Q: Here is the target, a polyketide cyclase from Bacteroidales, or possibly one domain of it: MDKQIKSTICATLNCNIQTVWKVVTSLNDYSWRSDIVSISFSDKRHFTERNSDDIITHFIVRVFEPYSQYSFDLDNKNLYGTWTGYFKQVDTKTEIKFIEMISVKKWWLYPFAKWYLKKQQKQYVSDLQRKCERYE

And here is the starting nanobody: QVQLQESGGGLVQAGGSLRLSCAASGTTSSIDVMGWYRQAPGKERELVAGIPSDGNTIYADSVKSRFTISRDNAKNTVYLQMNSLKPEDTAVYYCAAIIFASGPRQYWGQGTQVTVSS

A model of the two together, with the target as the first chain:
């Protein structure tokens, strides 16, 4: 019924893996994200993001393997699915691979969902690259 | 709140052409996708064509090579050139706008009737 769309982005970041891991997994420091206003959490496994348009996305962490893999379920009024991040130290840099597997709740969204996911992934990685450059 | 105003529908003989227009107003945000959907009597609303602001156009298979979508971002206006019209193209055509931001929102126009007679 719900068709699933997969979108993957790979990049090499000019930060060591400890820094990248801390930035990606922090629930307290999200100022580097251009697309959200706040994060609220009751514990490290459950959190929500509010964006500038007041859309609330709920997250449940499924995998937390430091410096290797971070994965969570996500759900909001328009879509749901999983996000998985893989991390690998290569010399002084970090290679990342972020995968989203998303089902859309709105039929009119499906034809454009892959374009949307790719655009969102590019913005996220661009924000992350910018944050890493400020530490290095 | 986005408001969409369609124009250009009407009655045309098979083999003829029509050009639909849709202007968007009432938004401070960039519109990520503009497009056209249609609904024939007794059928579900379906995608006809869509044009992302910086991506490839998407067409339904049934209209490829016959319909052309285009967009004037400065005017927030989308156009659908419909050539070689067939009776099965008869439907209400709805303009659509999608703003993705952090969560997708869809806006619809009121629709314009296209009737293709044989």

Where do they meet?

A: Mainly on a hydrophobic stretch of the target: W107, W108, L109, P111, F112, W115 and Y116, bordered by polar N51, D53, N78 and K119. All three binder CDRs and part of the framework take part. Numbering is sequential along each chain, with no antibody scheme. Every structure and outcome here is computed, and none is confirmed by experiment.

Q: The first round substitutes G50->D in the binder's CDR2. Keep it or drop it?

A: Drop it; predicted binding suffers. G50 only grazes target F112, and aspartate leaves no reliable pose. There may be little room for a side chain beside that ring.

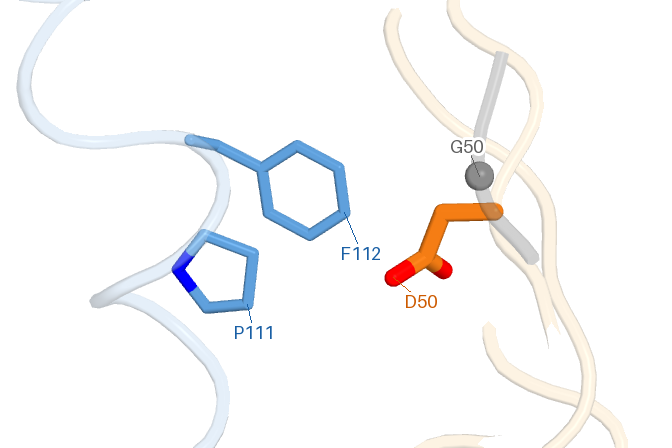
G50->D near target P111 and F112, with the old side chain gray, the new one orange and target residues blue. Only one of the repeated predictions is pictured each time, with dashes for its possible hydrogen bonds; the text counts only contacts that most of the models share.

Q: Do I58->W in CDR2 and P104->H in CDR3 leave affinity intact?

A: No, predicted affinity drops. Binder I58 rests on target F112, while binder P104 lies against target N78, W108, L109 and Y116. The larger rings may not fit, but no convincing pose emerges, and neither can be blamed separately.

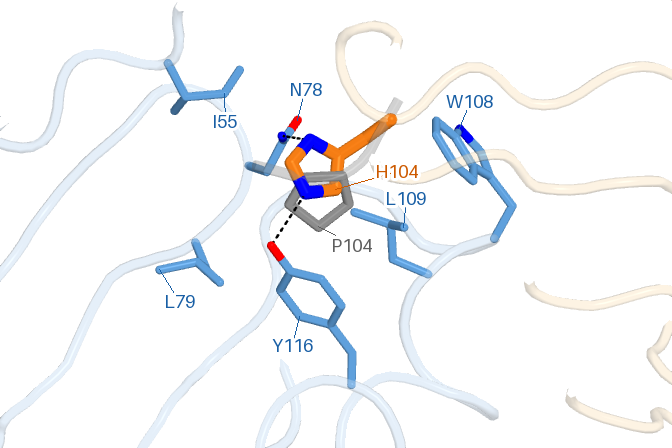
P104->H amid target N78, W108, L109 and Y116.

Q: Are I98->L and Q106->F, both in CDR3, a gain or a loss?

A: Neither, by prediction, so they are not kept. Binder 98 holds target F112 but trades W108 for L109; binder 106 adds L109 to its contact with target W108. Some packing disappears elsewhere, so the changes may cancel.

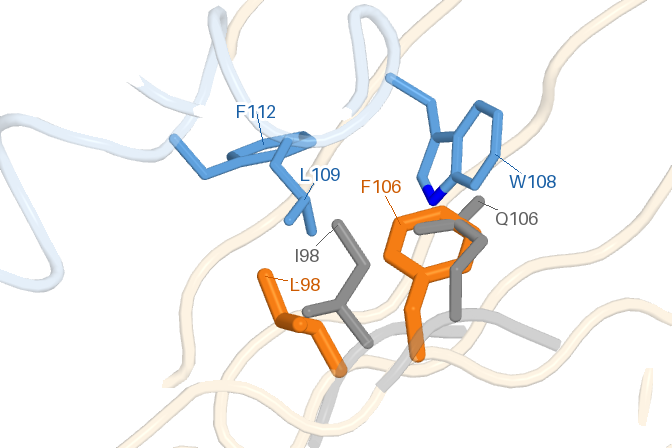
I98->L and Q106->F beside target W108, L109 and F112.

Q: Does V33->S in CDR1 make the binder stickier?

A: No, it is modelled as less sticky. Valine sits against target F112 and W115, whereas serine gives no dependable pose. A small polar group probably covers those rings poorly.

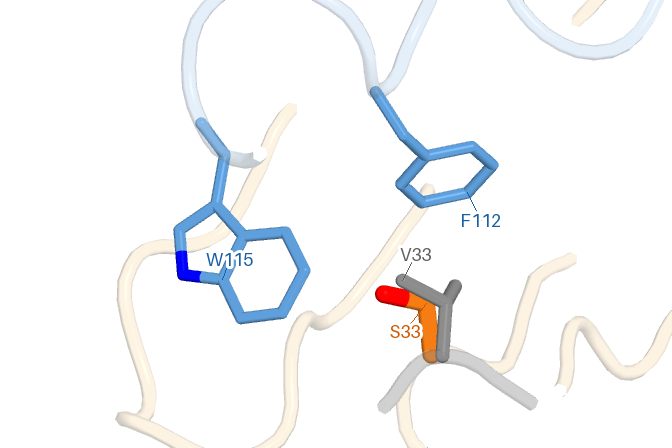
V33->S beside target F112 and W115.

Q: Does F100->Y in CDR3 make a better or a worse binder?

A: Neither; predicted binding stays comparable, and phenylalanine remains. Both rings lie on target L109, W115 and Y116, and the hydroxyl finds no partner.

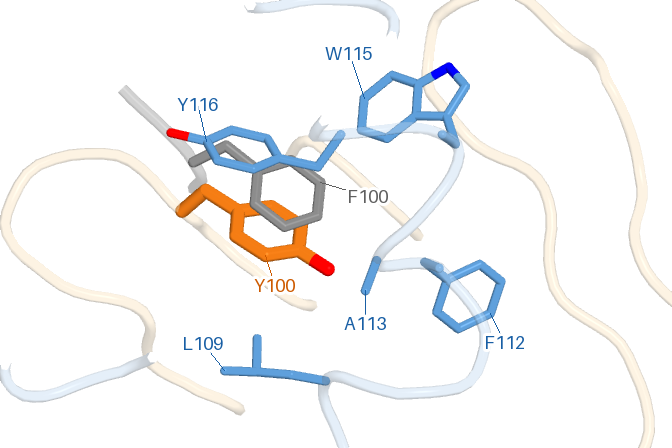
F100->Y among target L109, W115 and Y116.

Q: Would you keep P104->A with R105->N, in CDR3?

A: Keep them; predicted binding improves greatly, making this the working design. Binder A104 retains only proline's packing on target N78 and L109. R105 skims target D53 and W108, while N105 makes no lasting contact. The gain may come from the loop resettling: binder F100 reaches target F112 and bonds through its backbone to N78, and binder Q106 hydrogen-bonds to target W108. Neither substitution can take the credit alone.

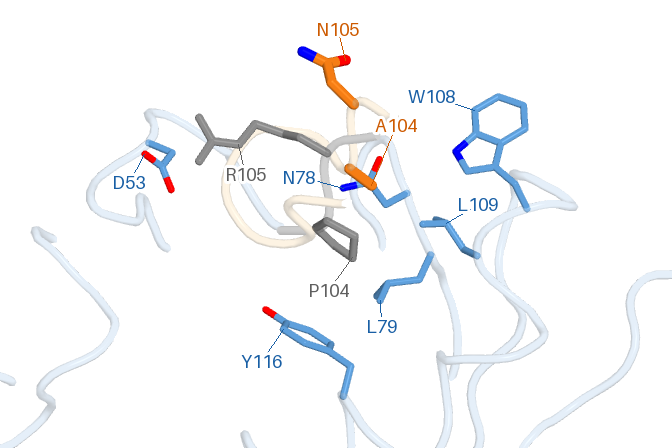
P104->A and R105->N near target D53, N78, W108 and L109.

Q: Does Q106->V leave that design's affinity intact?

A: No, computed affinity falls. Valine still touches target W108 but cannot form glutamine's hydrogen bond, which probably matters in this arrangement of the loop.

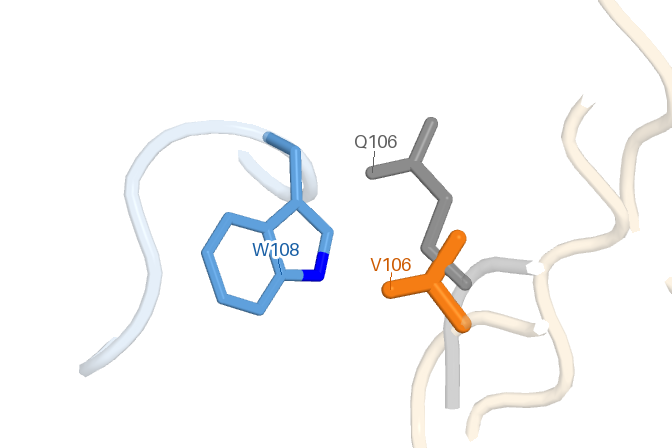
Q106->V against target W108.

Q: Is D32->Y in CDR1 a gain or a loss?

A: A large predicted loss. Aspartate lies on target W115 and forms a salt bridge with K119. Tyrosine keeps W115 and adds Y116 but has no charge. Binder D54 takes over the bridge, apparently without making up for it.

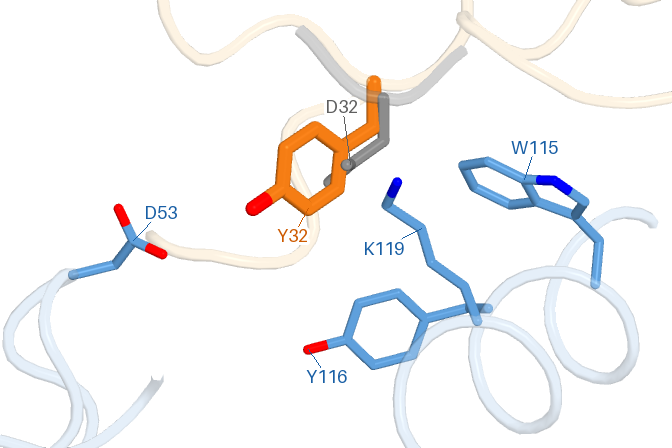
D32->Y near target W115, Y116 and K119.

Q: Is the binder stickier with P52->K in CDR2?

A: No, less sticky in the prediction. Proline rests on target W115, and lysine touches both W115 and F112. The contacts don't explain the decline; losing proline's rigidity might.

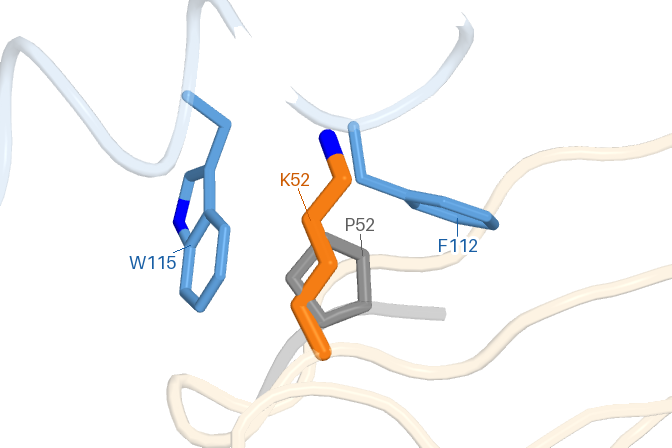
P52->K beside target F112 and W115.

Q: Better or worse with P52->A and D54->N, both in CDR2?

A: A much worse binder is predicted. Both positions still touch target W115, and binder N54 preserves the hydrogen bond to it. Binder F100 loses its backbone bond to target N78, though other contacts appear. A looser loop or the missing charge could be responsible.

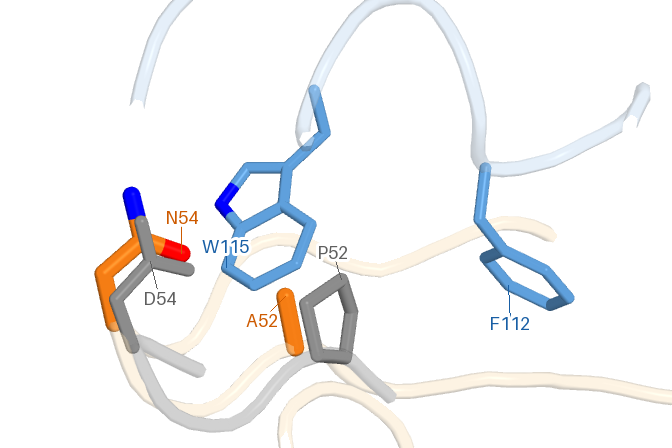
P52->A and D54->N near target F112 and W115.

Q: Keep or drop G50->L?

A: Drop it; predicted binding suffers badly. Glycine's glancing contact with target F112 gives way to no reliable pose. Since charged and hydrophobic replacements both fare poorly, space looks like the constraint.

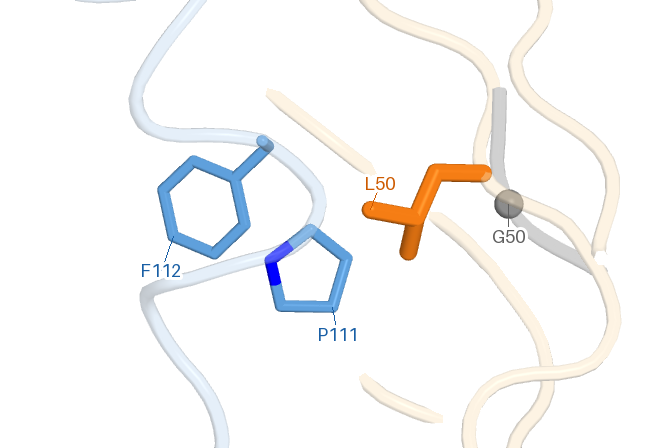
G50->L near target P111 and F112.

Q: Does affinity stay intact with A101->S in CDR3?

A: Predicted affinity actually increases, and serine joins the working design. It keeps alanine's backbone bond to target N51 and adds a hydrogen bond to D53, while binder S102 gains a backbone bond to target N78. A small hydroxyl seems to suit this polar edge.

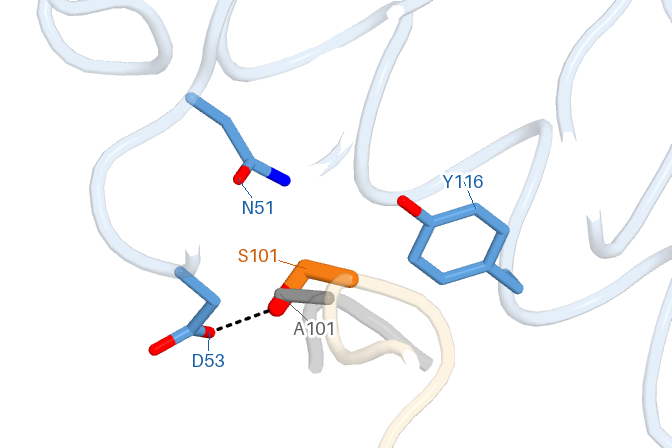
A101->S near target N51, D53 and Y116.

Q: Are D32->Y and I58->Y together a gain or a loss?

A: A heavy loss, as modelled. Binder Y32 gives up the bridge to target K119 and hardly reaches W115; binder 58 moves from target F112 to P111. D32->Y was already very costly alone, so the share of I58->Y is unclear.

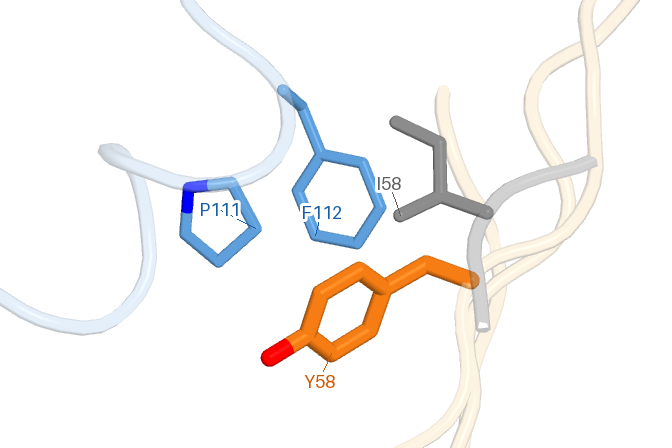
I58->Y beside target P111 and F112.

Q: Do A104->P and Q106->V make it stickier?

A: Yes, far stickier by prediction, and both enter the working design. Binder 104 has no lasting contact before or after, 106 stays on target W108, and binder S101 even loses its bond to target D53, so these contacts don't explain the gain. Restored proline may stiffen the loop. Valine's earlier cost may not apply because glutamine's hydrogen bond is already absent here.

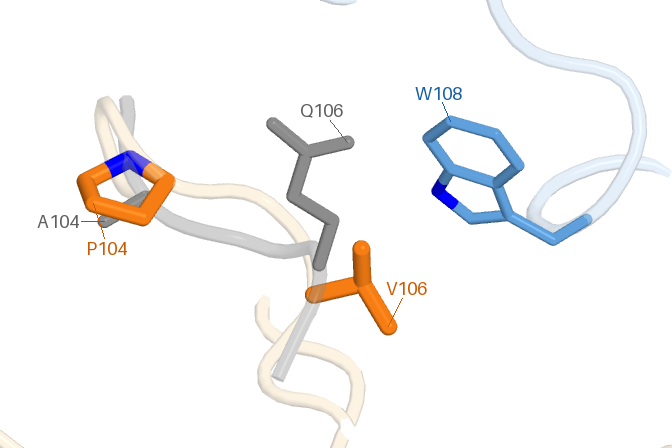
A104->P and Q106->V near target W108.

Q: Do F100->V and S101->W give a better or a worse binder?

A: A far worse one is expected. Binder V100 keeps target Y116 and the backbone bond to N78 but loses L109, F112 and A113. Binder W101 swaps the backbone bond to target N51 for packing on Y116, and binder D32 loses its salt bridge. Shrinking one residue and enlarging its neighbor probably unseats the loop.

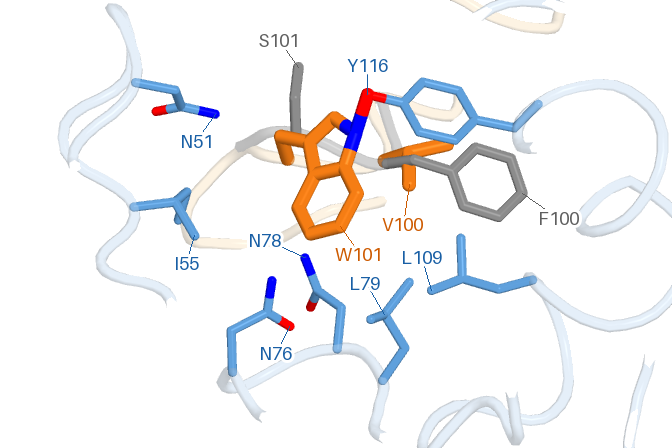
F100->V and S101->W near target N51, N78, L109 and Y116.

Q: Which design comes out best overall?

A: The one with A101->S, R105->N and Q106->V, and proline back at 104. It is predicted to bind far better than the start, with a confidently modelled interface in which binder N105 hydrogen-bonds to target N78 and W108. Its sequence is: QVQLQESGGGLVQAGGSLRLSCAASGTTSSIDVMGWYRQAPGKERELVAGIPSDGNTIYADSVKSRFTISRDNAKNTVYLQMNSLKPEDTAVYYCAAIIFSSGPNVYWGQGTQVTVSS

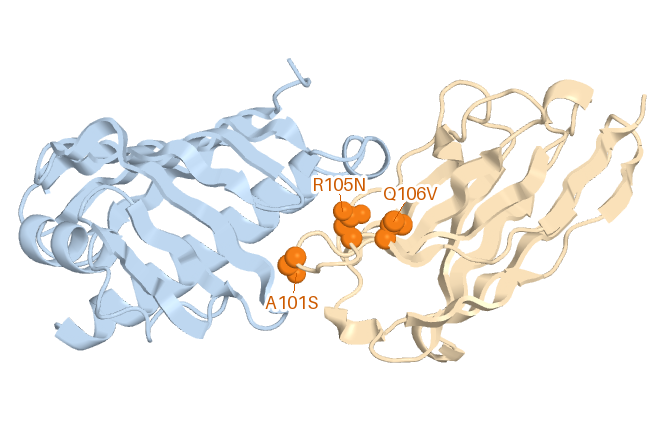
The final complex, with the target pale blue, the binder pale orange and side chains that differ from the start as orange spheres.

Q: So what does this target want from a binder?

A: The predictions favor hydrophobic cover for its exposed rings. Binder V33, L47, I58 and I98 gather around target F112, an aromatic residue at binder 100 spans target L109 to Y116, and framework Y37 and R45 meet target W107. Binder P52 and D54 hold target W115, and acidic binder D32 pairs with target K119.

In CDR3 they favor small polar residues, S101, S102 and N105, bonding to target N51 and N78, with P104 and V106 as a pair. They disfavor side chains at binder 50, a polar residue at 33, replacing P52 or losing the charge at 32. Larger rings at 58, 101 and 104 also look unpromising, though each appears only alongside another substitution.